Designing an antibody Fv against acyl carrier protein

The target, acyl carrier protein, has this sequence: MRHEWGQQPVIPVAGSRRKHGPADFTFAWRCTVDVYERVKRIIVDQLGVDEAKVTPEARFRQDLEADSLDLVELIMAFEEEFGGEISDEDAQKITSVGEAVNYLQSHMKE

The starting Fv has these heavy (HC) and light (LC) variable domains: VH: EVHLVESGGALVKPGGSLKLSCAASGFTISLAFNSWVRQTPDKRLEWVATIMPFGNSKYYPDSVKGQFTISRDNAKNTLYLQMSSLKSEDTAMYYCSIKGIDFKMYWGQGTSVTVSS VL: DVLMTQTPLSLPVSLGDQASISCKSSQSLLDDDDDDELEWYLQKPGQSPKLLVYKVSVLYSGVPDRFSGSGSGTDFTLKISRVEAEDLGTYYCFQAVRNNAAFGGGTKLEIK

In silico complex, binder last:
Amino acid sequence: MRHEWGQQPVIPVAGSRRKHGPADFTFAWRCTVDVYERVKRIIVDQLGVDEAKVTPEARFRQDLEADSLDLVELIMAFEEEFGGEISDEDAQKITSVGEAVNYLQSHMKE
Amino acid sequence: EVHLVESGGALVKPGGSLKLSCAASGFTISLAFNSWVRQTPDKRLEWVATIMPFGNSKYYPDSVKGQFTISRDNAKNTLYLQMSSLKSEDTAMYYCSIKGIDFKMYWGQGTSVTVSS
Amino acid sequence: DVLMTQTPLSLPVSLGDQASISCKSSQSLLDDDDDDELEWYLQKPGQSPKLLVYKVSVLYSGVPDRFSGSGSGTDFTLKISRVEAEDLGTYYCFQAVRNNAAFGGGTKLEIK
């Protein structure tokens, strides 16, 4: 099942070089850090939790004390920030900050 | 306190196989970039593999692609390097390293691999 | 593949001297606004490498301010304003911006 994110083709501008090659894991690292920081900002804004609690291993319900309404609102905020839609099936699989980062990072690359 | 302990280095014959381990404590390695770096006898450093945080994307230089496989067991908090078709050029001290998305970086002490007849 | 060339290969110094180590890449590491993936490592005898500088010029935690990194594009420099005994060892530059991650060949900082 393909994701319905608002994807745009990545087309090199005339006269510009492609930024990254197959072994460019520093680009992958920067993308991961960027996604994590954006996810963390959303969580802090929506849940009002201490930024220090928003670690990659933190679970939304158990560690950040999110209720079901909070989770719906988080998913909607993620959709708005990163573009696209997260299916209900996929949303149920996103139970921790790290799982959110992993999901969002993977779908940005399509 | 973070500790990385490599093991599995040995003397092996050309064409042989070996699996290195890096056991981590004090840090959840799936949240960081995990790498293997080797140092050859002439003291040159060479990156040989990386596995991404949060997922299973893996990267290798052309020199070892198809020969080495990096993997991670999150339940054991352990990084692996499977090496096959070993050659004398693979003789080196093998280090594991982790770099967090918060820029924290850790190295193990290394494990020695010698490929000789 | 990107080649990283360090000079000198050996840098004999007296304690208190300034030291300067050059690292040149075969391709530009400057990618629009982003030259922040050039790193410097120090390996002391009998130890694993340790990060000194990342993003060209940012000192890693606990690194003394006598160290400074600079450069852009293909040319990068690590400077030590006053060499101390704890600074002796082999210095490596490292990049992972282009197709392949690569270390420089190393520069051994040693006493005259």

The site is a largely helical surface, with the target's Phe25, Trp29 and Tyr36 offering aromatic rings, and its Arg30 and loop residue Glu57 offering charges. Binder residues always carry HC or LC, and unprefixed residues belong to the target. Numbering is sequential along each chain.

Every structure and binding outcome here is a computational prediction, not a measurement. Each variant is built on and compared with the reference, the best design up to that point.

In comparison to the starting design, the binder carrying HC F33M shows a large predicted gain in affinity. In CDR-H1, HC Phe33 lies against Trp29, whereas methionine reaches both Trp29 and Phe25. A flexible hydrophobic chain probably fits between these rings better than a rigid one. HC Pro53 also meets Trp29, and HC Thr28 gains backbone and side-chain hydrogen bonds to Glu57. This variant becomes the reference.

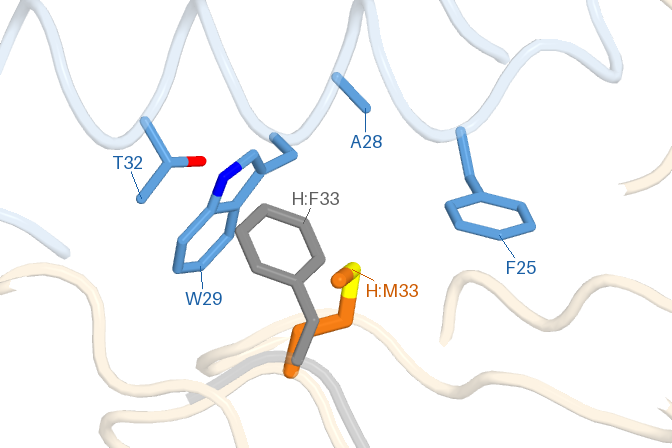
HC F33M beside the target's Phe25 and Trp29, with the old side chain gray, the new one orange and target residues blue. Each close-up shows one of several predicted models, with close polar atoms joined by dashes; the text goes by what most predictions agree on, which may be fewer bonds.

HC K99R is expected to weaken binding. Lysine and arginine at this CDR-H3 position both rest against Trp29, but the hydrogen bonds from HC Thr28 to Glu57 disappear. The cost may therefore be indirect, and lysine stays.

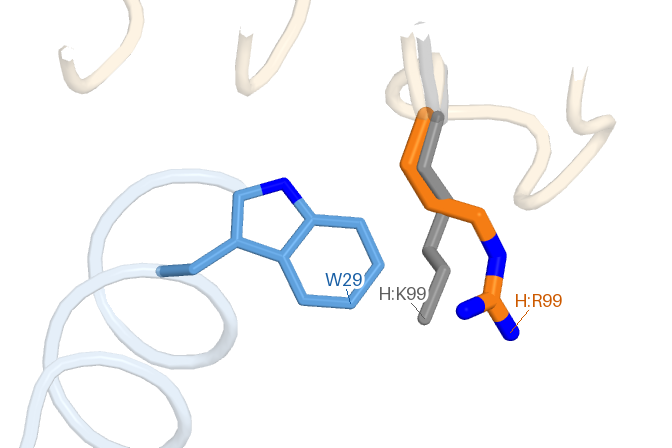
HC K99R near Trp29, with the old binder superposed on the new pose.

Following HC F54V, the binder is predicted to hold the target less tightly. In CDR-H2, HC Phe54 covers Thr32, Gly98, Val101 and Asn102, while the smaller valine reaches only Gln105. Uncovering that patch probably hurts, as may a lost hydrogen bond from HC Thr28 to Glu57. The substitution is dropped.

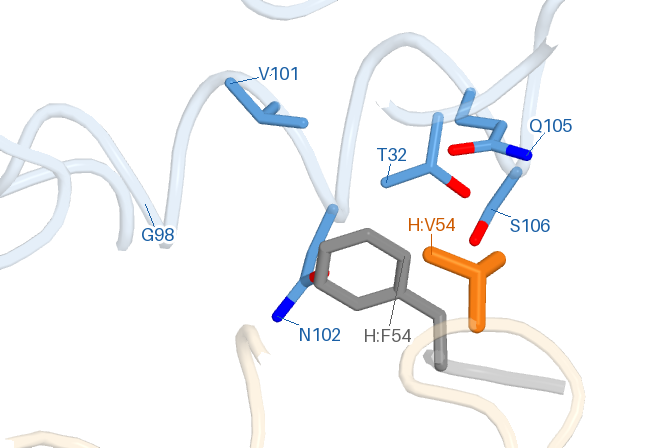
HC F54V with Thr32, Gly98, Val101, Asn102 and Gln105.

Against the reference, the HC P53Y/HC K99W/LC D32Y/LC D35Y variant loses on predicted affinity. Both new HC rings keep contact with Trp29, and HC Trp99 adds Thr26 and a backbone hydrogen bond to Trp29. In CDR-L1, LC Tyr32 trades Lys19 for Arg18, and LC Tyr35 grazes Ile11 instead of Arg30. The pose shifts and HC Thr28 lets go of Glu57, suggesting that the added bulk displaces the binder. None of these substitutions is kept.

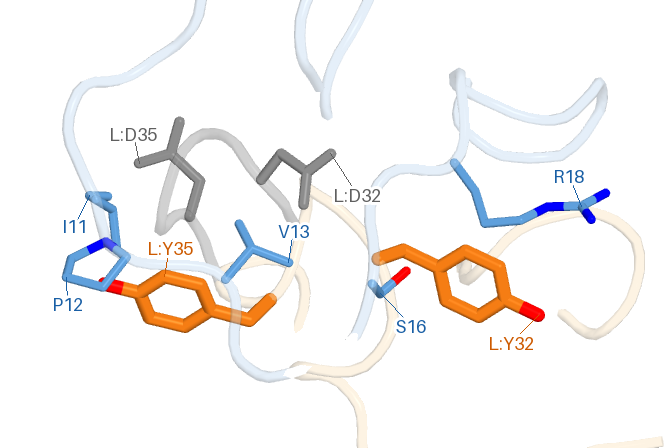
LC D32Y/LC D35Y near Ile11 and Arg18, with the old binder superposed on the new pose.

Relative to the reference, the binder carrying HC F54A/HC I101F/HC F103N/LC D31E shows a computed gain in affinity. In CDR-H3, HC Phe101 keeps isoleucine's contacts with Trp29, Tyr36, Pro56 and Val101 and adds Thr32, while HC Ala54 retains only Asn102. The new ring may take over part of the vacated patch, which would explain why shrinking HC Phe54 is tolerable here. HC Asn103 largely withdraws from Trp29 and Val33, LC Glu31 gives up aspartate's bonds to His20 and Arg30, and the HC Ser30 backbone gains a hydrogen bond to Asn102. Credit cannot be divided, and the whole set enters the reference.

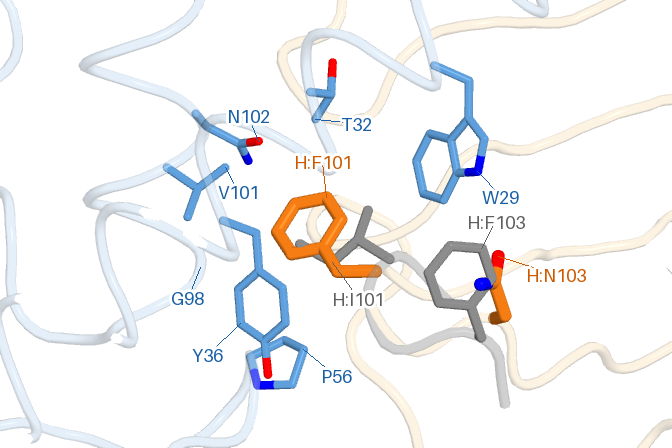
HC I101F/HC F103N with Trp29, Thr32, Tyr36, Pro56 and Val101.

HC L31N/HC M52L/LC N99M is expected to leave binding about as it is. In CDR-H1, HC Asn31 stays against Pro56 and Gly98 and replaces leucine's nonpolar contact with Glu57 by hydrogen bonds to Glu57 and Asn102. HC Leu52 touches Phe25 rather than Ala28, and LC Met99 preserves a backbone hydrogen bond with Ala23. New hydrogen bonds may only repay the cost of shedding water. The reference stands.

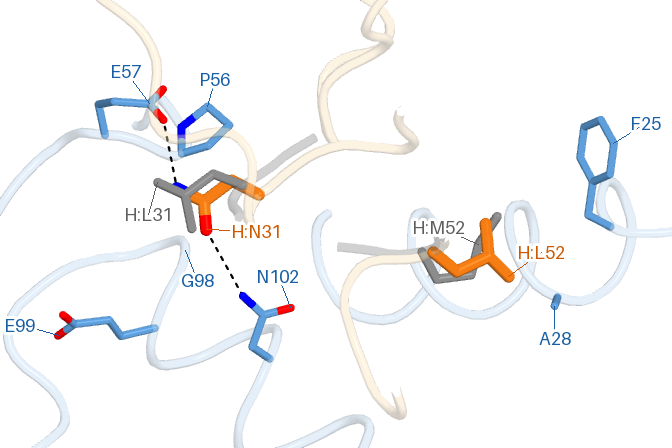
HC L31N/HC M52L with Phe25, Ala28, Pro56, Glu57 and Asn102.

Following HC L31F, the binder is predicted to hold the target more tightly. Phenylalanine keeps leucine's contacts with Pro56, Glu57 and Gly98 and extends to Glu99. A broad ring probably suits this surface, where proline, glycine and the carbon stems of glutamates can all be covered. The substitution is carried forward.

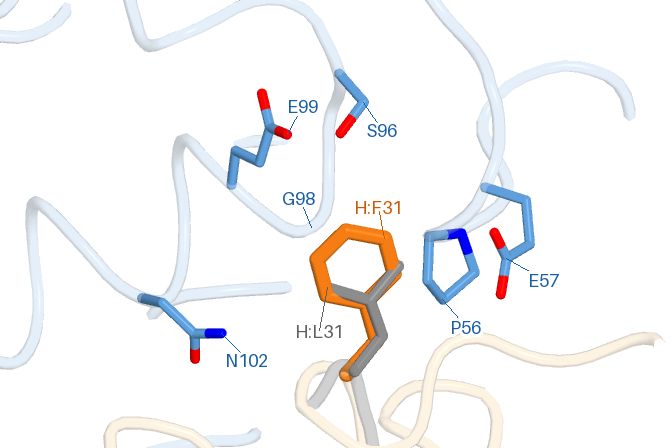
HC L31F with Pro56, Glu57, Gly98 and Glu99.

Against the reference, the HC F31N/HC G100H/HC F101V variant loses heavily on predicted affinity. HC Asn31 hydrogen-bonds to Glu57 but leaves Pro56 and Glu99. HC Val101 picks up Val33 but loses the target's Thr32 and Val101, and HC His100 merely brushes the surface. Removing both rings is the likely cause, although replacing a glycine could also strain CDR-H3. The variant is discarded.

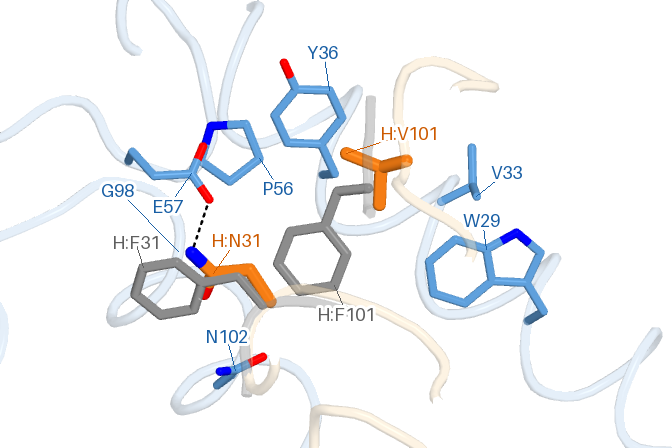
HC F101V/HC F31N with Trp29, Val33, Tyr36, Pro56 and Glu57.

In comparison to the reference, the binder carrying LC D34R shows essentially no change in modelled affinity. In CDR-L1, LC Asp34 forms a salt bridge with Arg30, whereas arginine puts a like charge nearby and leans on the target's Phe27. Either that contact compensates or the bridge is worth little. Aspartate stays.

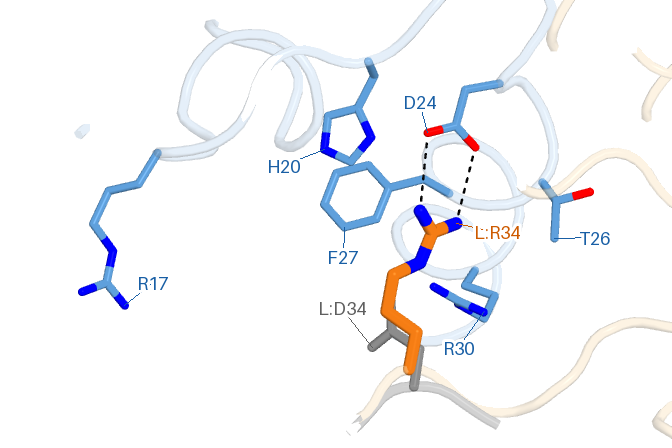
LC D34R near the target's Phe27 and Arg30.

LC D35N is expected to leave binding much the same. Aspartate and asparagine both only skim Arg30, so the charge here seems unimportant. The reference is unchanged.

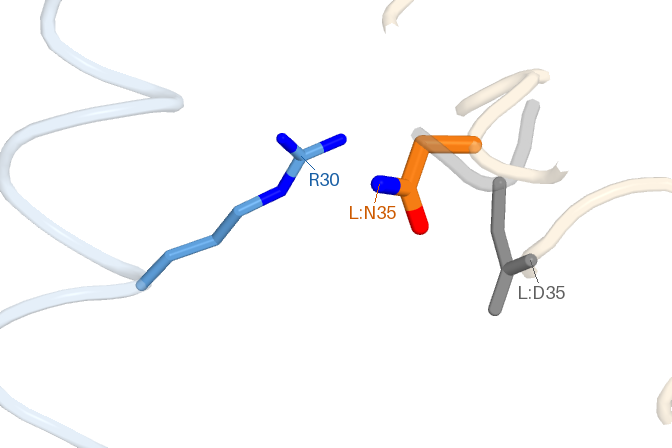
LC D35N near Arg30.

Following HC P53L/LC E37N/LC A101I, the binder is predicted to hold the target less tightly. HC Leu53 touches Gln105, where proline lay against Trp29. LC Asn37 loses glutamate's contact with Thr26 and its salt bridge to Arg30, while LC Ile101 meets Phe25 as alanine does. Either loss could matter, as could freeing the backbone from proline. The set is not kept.

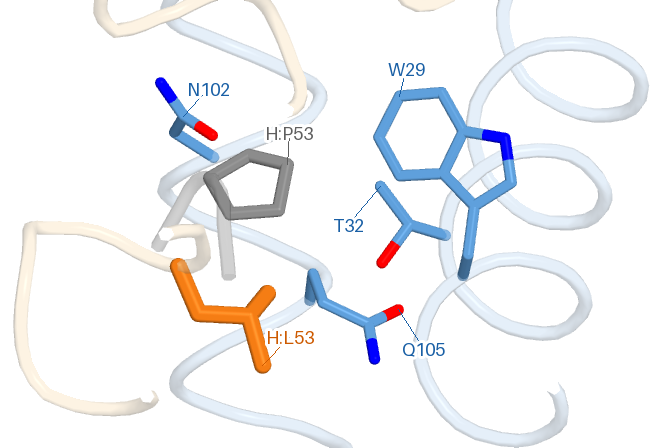
HC P53L with Trp29, Thr32, Asn102 and Gln105.

Against the present reference, the HC K99R variant ties on predicted affinity. Arginine again keeps lysine's contact with Trp29, and this time only the contact of HC Ala54 with Asn102 is lost. The earlier penalty thus seems to depend on the surrounding design. Lysine is retained.

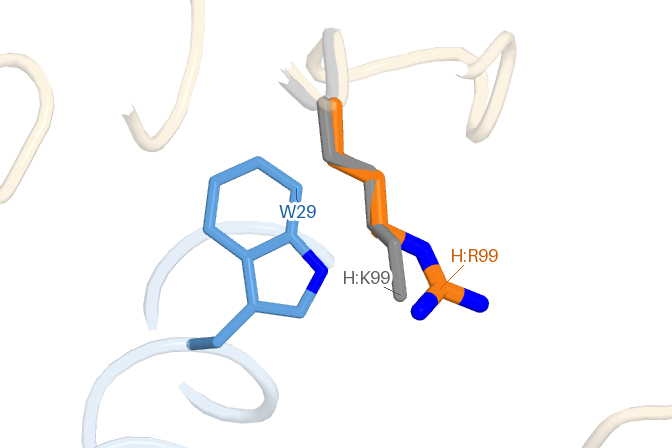
HC K99R beside Trp29.

Compared with the reference, the binder carrying HC A32G/HC M52I/LC R98G shows a predicted gain in affinity. In CDR-H2, HC Met52 touches only Ala28, but the branched isoleucine fits against Phe25, Ala28 and Trp29. In CDR-L3, LC Arg98 skims Ala23 and Asp24, whereas glycine makes a backbone-to-backbone hydrogen bond with Thr26. HC Gly32, like alanine, hardly reaches Trp29. The pose shifts, bringing HC Phe27 onto Glu57 and HC Pro53 off Trp29. Smaller residues may let the binder settle closer, though no substitution is tested alone. This becomes the reference.

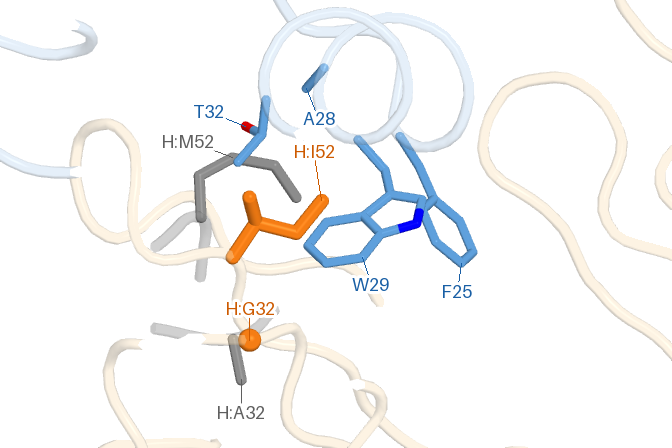
HC M52I/HC A32G with Phe25, Ala28 and Trp29.

HC S30W/HC I52L/HC D102L/LC D35R is expected to weaken binding greatly. HC Trp30 lies against Glu99 and Asn102 but lacks the backbone hydrogen bond that serine makes. HC Leu52 keeps only Phe25, HC Leu102 loses aspartate's close contact with Tyr36 and Pro56, and LC Arg35 stays off the target. HC Phe27, HC Thr28 and HC Phe31 all lose interactions, so tryptophan may be crowding CDR-H1. The variant is set aside.

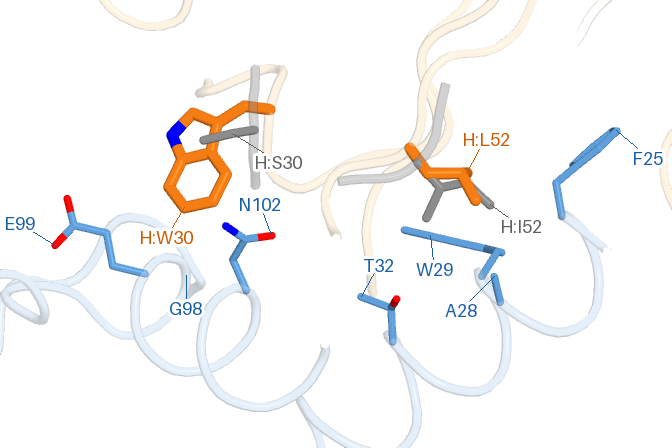
HC I52L/HC S30W with Phe25, Ala28, Trp29, Glu99 and Asn102.

Following HC F27Y/HC T50L/HC Y59L, the binder is predicted to hold the target about as tightly as the reference. HC Tyr27 adds Pro56 to its Glu57 contact, and both leucines touch Phe25 like their predecessors. HC Leu59, however, gives up Asp24 and tyrosine's hydrogen bond to the Ala23 backbone. Gains and losses appear to cancel, and the reference remains.

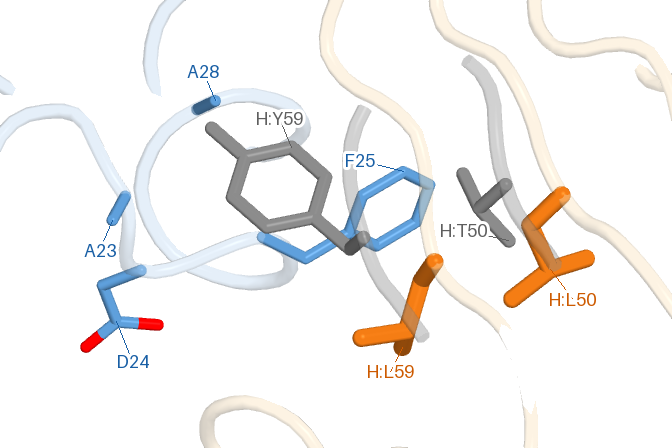
HC Y59L/HC T50L with Ala23, Asp24 and Phe25.

Against the reference, the HC F27P/HC M33T/HC T50S/HC F101S variant loses by a wide margin on predicted affinity. The complex cannot be modelled reliably, so its contacts are unknown. The replaced residues cover Glu57, Phe25, Trp29 and the patch around Tyr36 and Val101, and smaller, mostly polar replacements plausibly leave too little hydrophobic surface. None is kept.

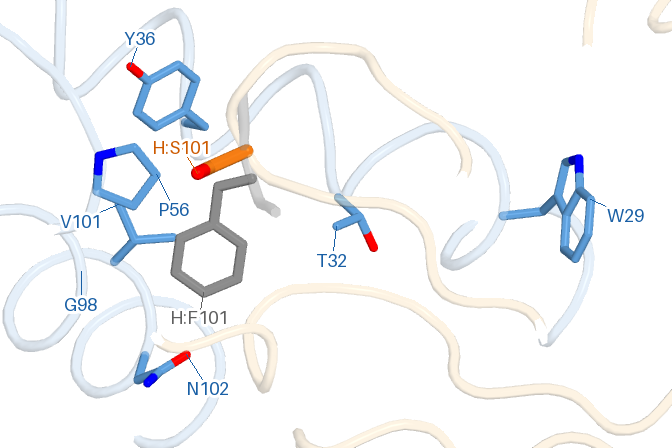
HC F101S with Trp29, Thr32, Tyr36, Pro56 and Val101.

In comparison to the reference, the binder carrying HC M33L/HC N103Y/LC D35N shows no clear change in computed affinity. HC Leu33 spans Phe25 and Trp29 as methionine does, suggesting that either aliphatic chain can serve. HC Tyr103 reaches Val33 and LC Asn35 grazes Arg30, without net benefit. The reference stays.

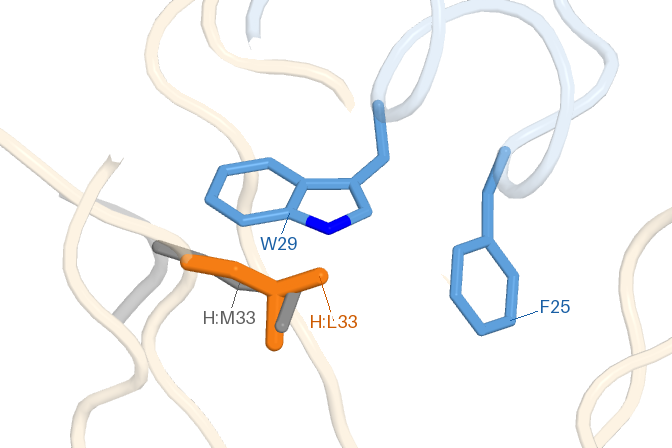
HC M33L with Phe25 and Trp29.

LC D32M is expected to leave binding about as it is. This CDR-L1 aspartate has no lasting hold on the target, and methionine only brushes Arg18 and His20, probably too lightly to matter. It is not adopted.

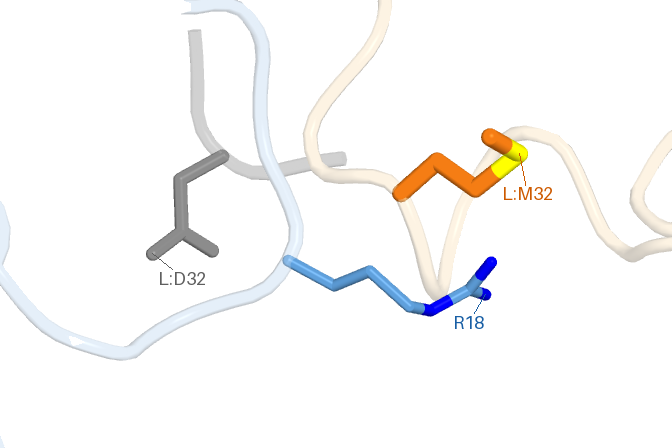
LC D32M near Arg18, with the old binder superposed on the new pose.

The best design overall carries HC L31F/HC A32G/HC F33M/HC M52I/HC F54A/HC I101F/HC F103N/LC D31E/LC R98G. It is predicted to bind far better than the starting Fv, with a confidently modelled interface.

Its sequence is: VH: EVHLVESGGALVKPGGSLKLSCAASGFTISFGMNSWVRQTPDKRLEWVATIIPAGNSKYYPDSVKGQFTISRDNAKNTLYLQMSSLKSEDTAMYYCSIKGFDNKMYWGQGTSVTVSS VL: DVLMTQTPLSLPVSLGDQASISCKSSQSLLEDDDDDELEWYLQKPGQSPKLLVYKVSVLYSGVPDRFSGSGSGTDFTLKISRVEAEDLGTYYCFQAVGNNAAFGGGTKLEIK

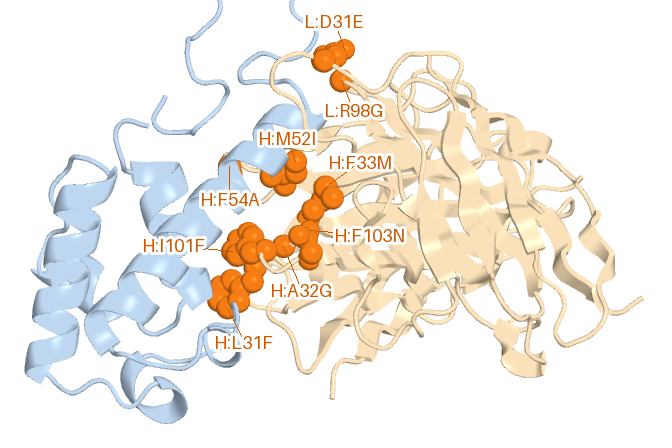
The final complex, with the target pale blue, the binder pale orange and side chains that differ from the start as orange spheres.

For this target, the predictions favor a closely fitted hydrophobic interface carried mainly by the heavy chain. Phe25 and Trp29 are best met by aliphatic side chains, methionine or perhaps leucine at HC 33 and isoleucine at HC 52, with HC Trp47, HC Thr50 and HC Tyr59 also surrounding Phe25. Aromatic rings are favored at HC 31, over Pro56, Glu57, Gly98 and Glu99, and at HC 101, across the patch bounded by Trp29, Thr32, Tyr36 and Val101. Alanine at HC 54 is accommodated alongside that second ring.

The predictions also favor keeping the hydrogen bonds from HC Thr28 to Glu57, from the HC Ser30 backbone to Asn102 and from the LC Gly98 backbone to Thr26. LC 32, LC 34 and LC 35 tolerate single substitutions but gain nothing from those tried. The changes to avoid, judging mostly from combined substitutions, are shrinking the hydrophobic residues at HC 33 and HC 101, uncovering Thr32 and Val101 without a replacement, and adding bulk at HC 30, HC 53 or HC 99.